The target is the CdiI immunity protein domain-containing protein.

Target sequence: MTDQNTDLSEAIVVYLTNYPGKNEAAFEARYGSTGIREQVRAMLDETISTRIDWAGMSLSEIGDELERVMHVRHPELSDAAISKLRNYYTYLVK

Starting minibinder sequence: SLSPETREKIYAALKIYMKLKQEIFENAEGEEGEEEAERIIAILYRQLKEYFREQGLHSFFMENQ

Co-folded model of the target and the binder:
């Protein structure tokens, strides 16, 4: 019996490890039968839609602010998952 | 300084860029697909920078990476 919040954090980490291009096999092998992909995709969509006042900030500062915002919004996500969302955001912004 | 309306335009353009980059990399196949994706994204990045300059944003964190 799986804890949905723990599973989501782990699924985010697996999905964003070796993203893009080399992440799908590992993700499908572990989570393909669980239905969690939609929750992971929703979290990624929320991440890229998160508004950051980026003017005057370095890329690192933007990442720190993304982490802060998402941690406040989603206290149930692990630190590892939040860090992956931060890296996902900064990868896409640059 | 940038008006609130201009900040909204800049933010909207950045969101579009991020979504396109996500889709392009996710659909890239193999080493050659990844190389093509990088070329396309470099073009999009340049277009984004030009748009930002047109809106009055001349100093942007992406230029300092």
């Amino acid at each position: 019996m799986t804890d949905q919040n723990t599973d989501l954090s782990e699924a985010i980490v697996v999905y964003l490890t070796n993203y893009p291009g080399k992440n799908e096999a590992a993700f499908e092998a572990r989570y393909g039968s669980t239905g969690i992909r939609e929750q992971v995709r929703a979290m990624l969509d929320e991440t890229i839609s998160t508004r950051i006042d980026w003017a005057g900030m370095s890329l690192s500062e933007i990442g720190d602010e993304l982490e802060r915002v998402m941690h406040v919004r989603h206290p149930e996500l692990s630190d590892a998952a939040i860090s992956k969302l931060r890296n996902y955001y900064t990868y896409l912004v640059k | 300084s940038l008006s609130p309306e201009t900040r909204e335009k800049i933010y909207a353009a950045l969101k579009i860029y991020m979504k396109l980059k996500q889709e392009i990399f996710e659909n890239a196949e193999g080493e050659e697909g990844e190389e093509e994706a990088e070329r396309i994204i470099a073009i999009l990045y340049r277009q984004l920078k030009e748009y930002f300059r047109e809106q009055g944003l001349h100093s942007f964190f992406m230029e300092n990476q």

Nothing here was measured: all structures and effects on binding are computed predictions.

## Mutant 1: F25Q

With F25Q in the binder, predicted binding went down. F25, on the first helix, had rested against the target's P20 and Y91. The mutant could not be placed reliably on the target, so its contacts were unknown, but a polar amide was plausibly a poor partner for those two rings. The starting design remained the incumbent.

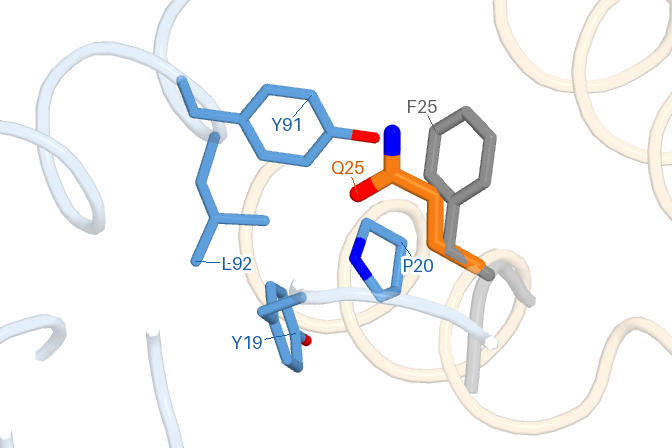
F25Q laid onto the earlier pose near target Y19, P20, Y91 and L92, with the old side chain gray, the new one orange and target residues blue. These views use one predicted model apiece and draw its polar contacts as dashes; only those that persist from model to model count as bonds in the text.

## Mutant 2: F25M

The computed verdict on F25M was that binding worsened. Methionine kept the position nonpolar, yet it too gave no dependable complex. This suggested that the target's P20 and Y91 were sensitive to shape, and that a flexible, unbranched chain suited them poorly.

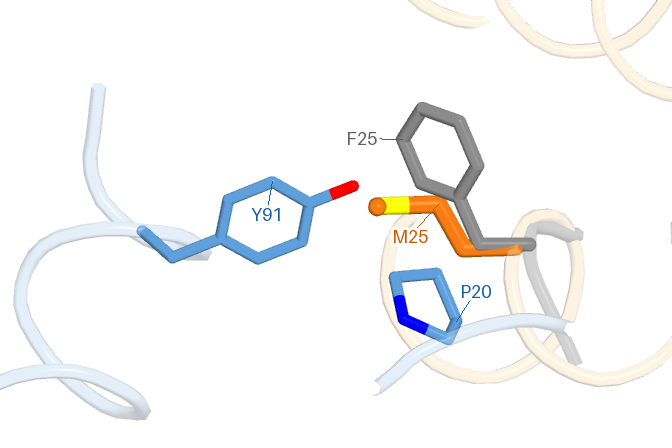
F25M laid onto the earlier pose, beside target P20 and Y91.

## Mutant 3: M18L

The M18L variant probably bound worse, according to the prediction. M18, on the binder's first helix, had nestled among the target's I48, Y89, L92 and V93. No clear binding arrangement emerged for the mutant. Leucine is shorter and branched, and may have failed to reach into this hydrophobic cluster as methionine did.

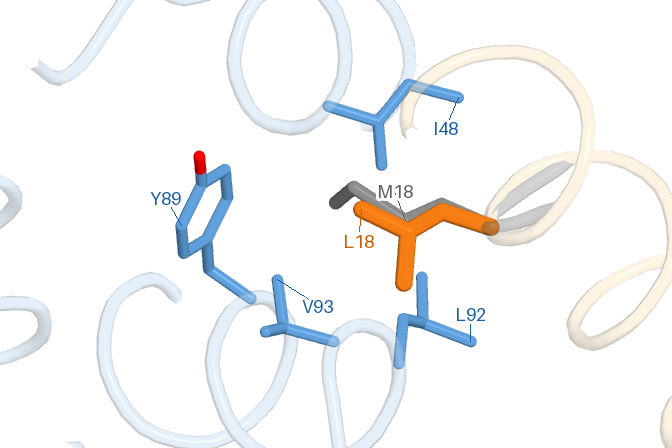
M18L overlaid on the earlier pose, among target I48, Y89, L92 and V93.

## Mutant 4: L57F

L57F left the design about as good a binder in the model. The binder's loop residue L57 had touched target W54, and phenylalanine reached both W54 and A55. Meanwhile, binder F60 moved from W54 to the target's M57 and S58. The larger side chain seemed to rearrange contacts without net benefit, and it was not kept.

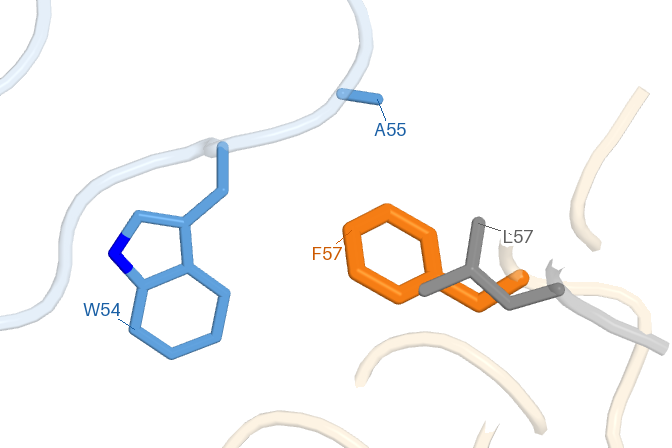
L57F beside target W54 and A55.

## Mutant 5: Y11R

When Y11R was made, modelled binding fell. Y11, on the binder's first helix, had hydrogen-bonded to the backbone of target S49 and lain against T50 and R51. The mutant's placement was uncertain. Losing the ring and bringing a positive charge near target R51 could both have hurt.

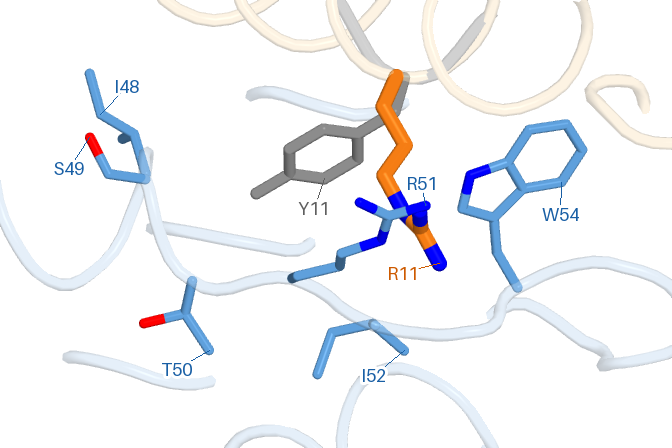
Y11R laid onto the earlier pose, with target I48 through I52 and W54.

## Mutant 6: M18S/F61Q

For M18S/F61Q, the predicted verdict was weaker binding. Binder M18 had occupied the target's hydrophobic cluster, while F61, on the third helix, had touched one of its members, V93. Both replacements put polar groups where nonpolar ones had been, a likely cost. With no trustworthy complex and neither tested alone, the blame could not be divided.

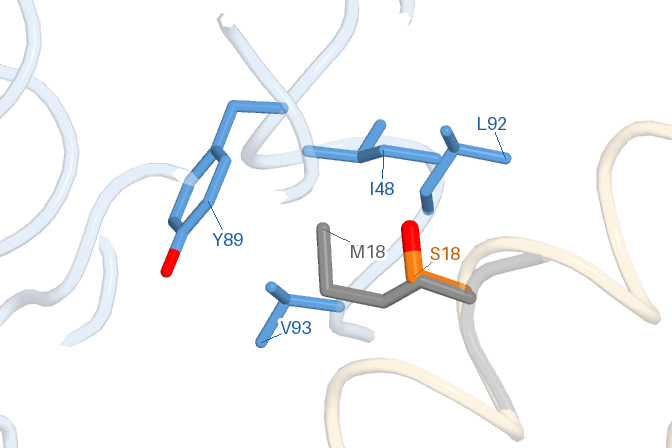
M18S overlaid on the earlier pose, among target I48, Y89, L92 and V93.

## Mutant 7: Y11F/F25L

The Y11F/F25L variant was predicted to be a probable step down in binding. Y11F removed the hydroxyl available to bond with the backbone of target S49, and F25L shrank the side chain facing target P20 and Y91. The model did not settle on a bound structure, and either replacement, or both, could have been responsible.

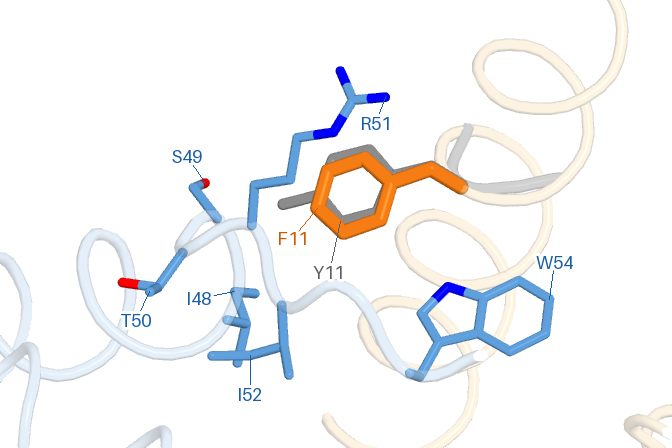
Y11F laid onto the earlier pose, near target S49, T50 and R51.

## Mutant 8: K21Q

K21Q left the design a weaker binder by prediction. K21, on the first helix, had hydrogen-bonded to the backbone of target Y91 and K94 while lying along Y91 and L92. Glutamine's contacts could not be established. Being shorter and neutral, it may have lacked the reach and charge that suit lysine to backbone oxygens.

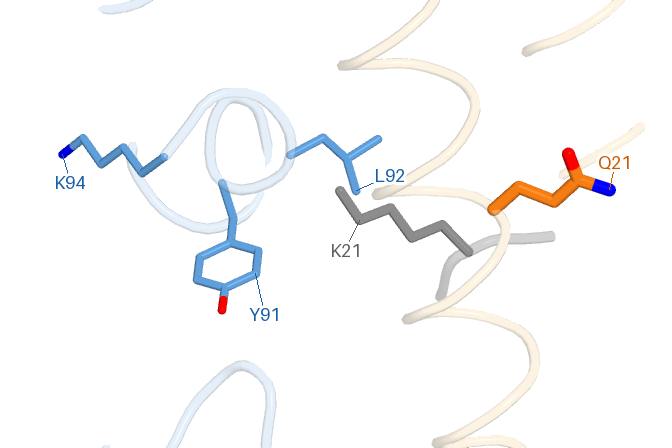
K21Q with target Y91, L92 and K94.

## Mutant 9: K19Y

With K19Y, computed binding stayed about level. On the binder's first helix, a salt bridge to target D45 became a hydrogen bond, and contact with target I48 persisted. Elsewhere, binder I10 and L57 lost target W54, and binder F61 lost target V93. Tyrosine apparently covered lysine's local roles but offered no advantage, so the starting design stayed the incumbent.

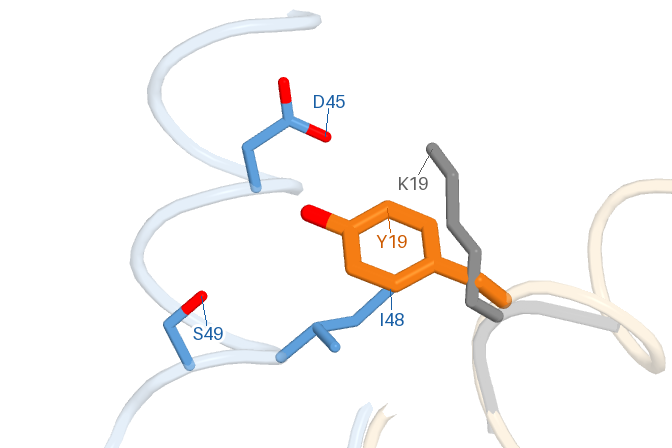
K19Y beside target D45, I48 and S49.

## Mutant 10: M18W/F61R

The model's verdict on M18W/F61R was poorer binding, and it offered no reliable structure. Tryptophan may have been too bulky for the target cluster that had held binder M18, and arginine put a charge where binder F61 had met the nonpolar target V93. The two effects could not be separated.

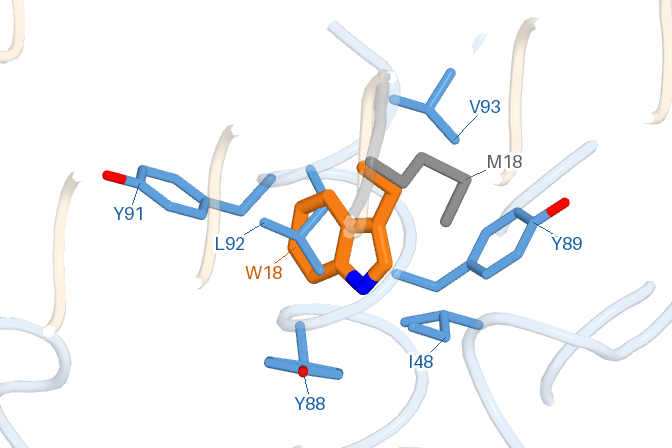
M18W overlaid on the earlier pose, among target I48, Y88, Y89, Y91, L92 and V93.

## Mutant 11: F60K

The F60K variant probably bound better, the prediction indicated. F60, on the binder's third helix, had leaned on target W54. Lysine instead ran along the target's G56, M57 and S58, and binder F61 gained a backbone-to-backbone hydrogen bond with M57. Removing the ring may have let the helix settle against this target loop. The mutant became the incumbent.

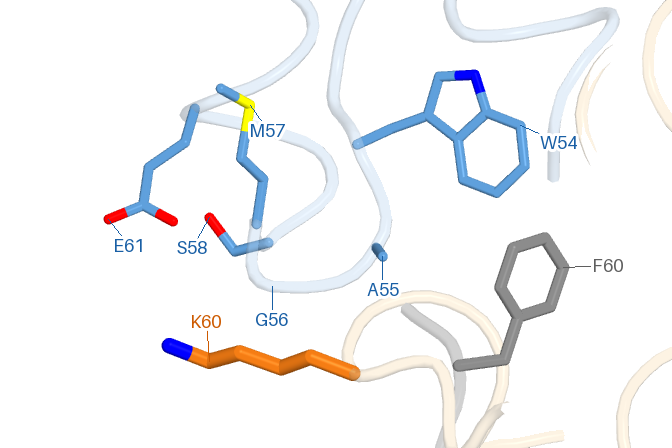
F60K with target W54 through S58 and E61.

## Mutant 12: K60M

K60M left predicted binding roughly as good as the incumbent's. Methionine gave up lysine's contacts with target G56, M57 and S58, and only grazed W54 and V93. The backbone bond to target M57 passed from binder F61 to M62; F61 also lost target S58, while binder F25 gained target P20. A positive charge at position 60 therefore seemed dispensable, although K60 was retained.

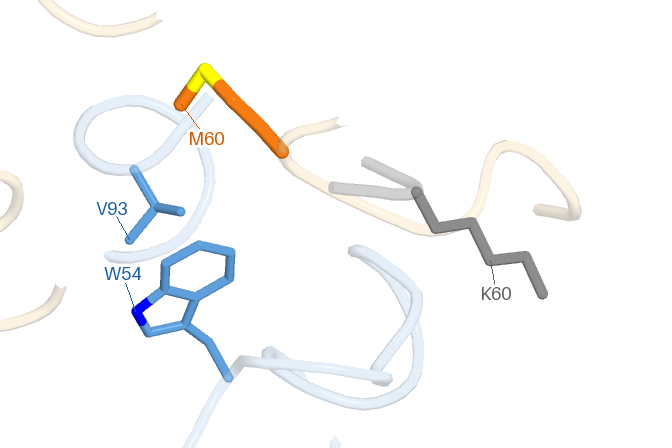
K60M near target W54 and V93, with the old binder laid onto the new pose.

## Mutant 13: S59P

When S59P was added, predicted binding went up. S59, in the loop before the binder's third helix, had made no consistent contact, whereas proline sat against target W54. On the first helix, K15 gained a hydrogen bond to target S49, and K19 engaged target D45 and I48. Proline may have both supplied a nonpolar surface and stiffened the loop. It was carried forward with F60K.

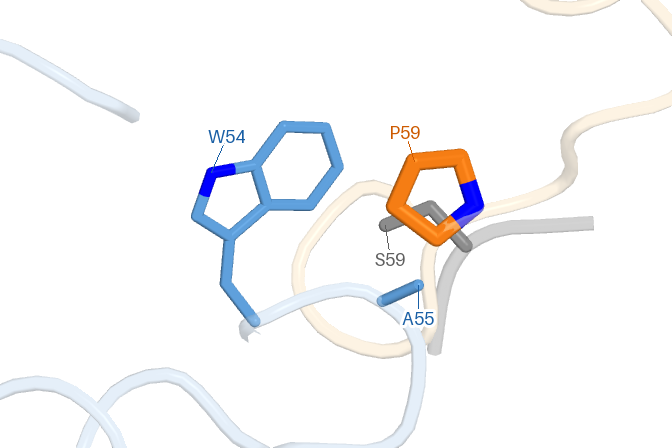
S59P beside target W54 and A55.

## Mutant 14: Q22R

The computed verdict on Q22R was that binding improved. In the incumbent, Q22 on the first helix had touched only target L92. Arginine kept that contact and added a salt bridge with target D45, a hydrogen bond to Y88 and packing against I48. These gains apparently outweighed its closeness to the positive target R41 and the loss of binder K19's bridge to D45. Q22R joined the incumbent.

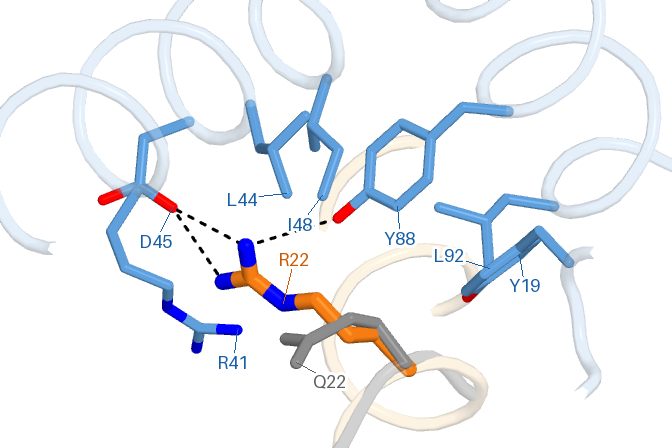
Q22R among target R41, D45, I48, Y88 and L92.

## Mutant 15: M18G/R22E

The M18G/R22E variant probably bound far worse, by the model's estimate. With no side chain, binder G18 merely brushed target I48 and L92 and lost Y89 and V93. Binder E22 bridged to target R41 and still contacted Y88 and L92, but lost I48 and ceded D45 to binder K19. Emptying the hydrophobic cluster was a plausible cause, though the charge reversal may also have contributed. Neither replacement was kept.

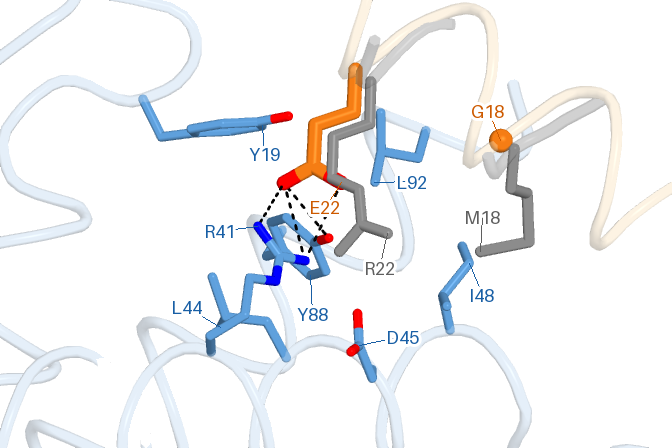
R22E and M18G with target R41, D45, I48, Y88 and L92.

## Mutant 16: F25L/L57Y

F25L/L57Y left the design a stronger binder in the model. Binder L25 touched target P20 and Y91, where the incumbent's F25 had touched only Y91. Binder Y57 traded leucine's nonpolar contact with target W54 for hydrogen bonds to D53 and the W54 backbone. Binder M62 gained W54 as I10 and Y11 lost it, and binder L14 lost target V93. The new hydrogen bonds may have helped, but neither replacement was isolated. Both entered the incumbent.

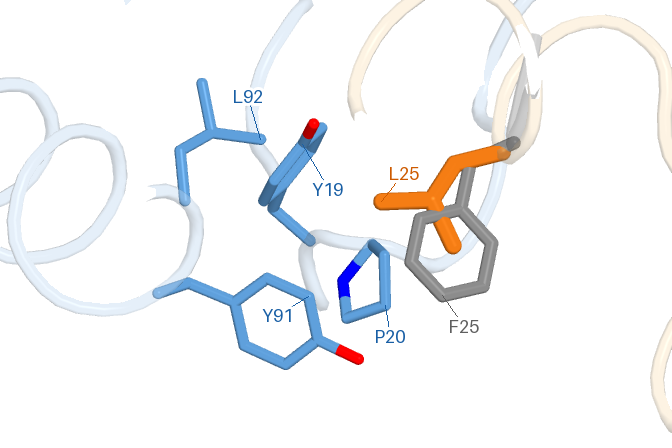
F25L beside target Y19, P20, Y91 and L92.

## Mutant 17: R7L

With R7L, predicted binding held roughly steady. R7, early in the binder's first helix, had formed a salt bridge with target D53, which leucine scarcely reached. Binder K60 also lost its backbone bond to target A55, and binder F61 its contact with target S58. The contacts did not explain why these losses cost so little. R7 was retained.

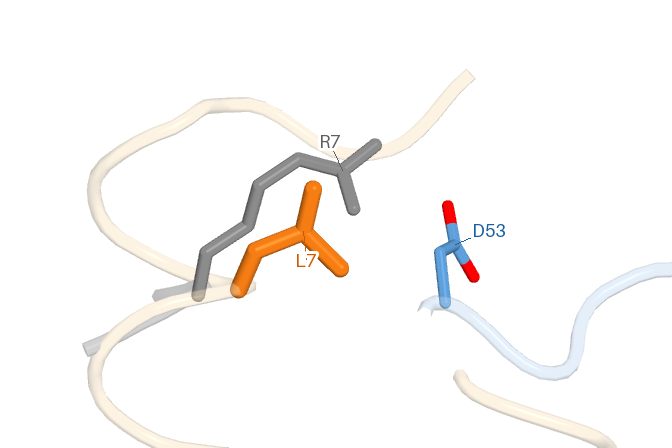
R7L beside target D53.

## The best design

The best design carried Q22R/F25L/L57Y/S59P/F60K and was predicted to bind far better than the start, with a confidently modelled interface.

Final sequence: SLSPETREKIYAALKIYMKLKREILENAEGEEGEEEAERIIAILYRQLKEYFREQGYHPKFMENQ

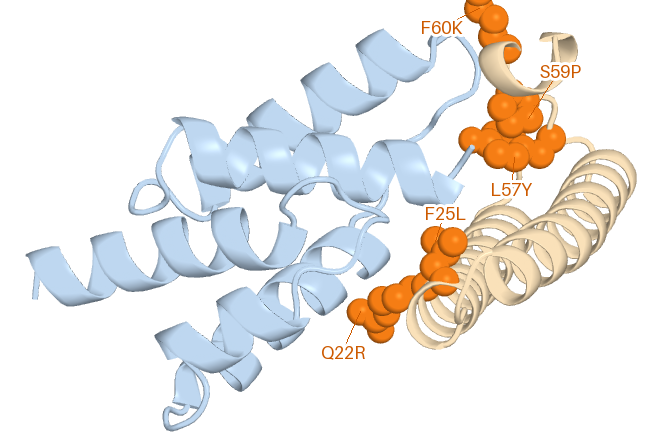
The whole final complex, with the target pale blue, the binder pale orange and the side chains that differ from the start as orange spheres.

## What this target wants from a binder

On the binder's first helix, the predictions favored methionine at 18, set among target I48, Y89, L92 and V93; every mutant that replaced it fared worse. They also favored tyrosine at 11 beside target R51, lysine at 21 for the backbone of target Y91 and K94, and arginine at 22 for target D45 and Y88. Position 25, facing target P20 and Y91, accepted phenylalanine or leucine, though leucine appeared only in pairs, one better and one worse.

Against the target loop from D53 to S58, the predictions favored proline at binder position 59, a flexible chain such as lysine at 60 and, together with L25, a hydrogen-bonding tyrosine at 57. Binder F61 lay against target W54, S58, L59, I62 and V93 in the final model, but was never varied alone.

The salt bridges from binder positions 7 and 19 could be given up at little computed cost. The predictions argued against glutamine or methionine at 25, arginine at 11, glutamine at 21 and, most consistently, changing the size, shape or polarity of the side chain at 18.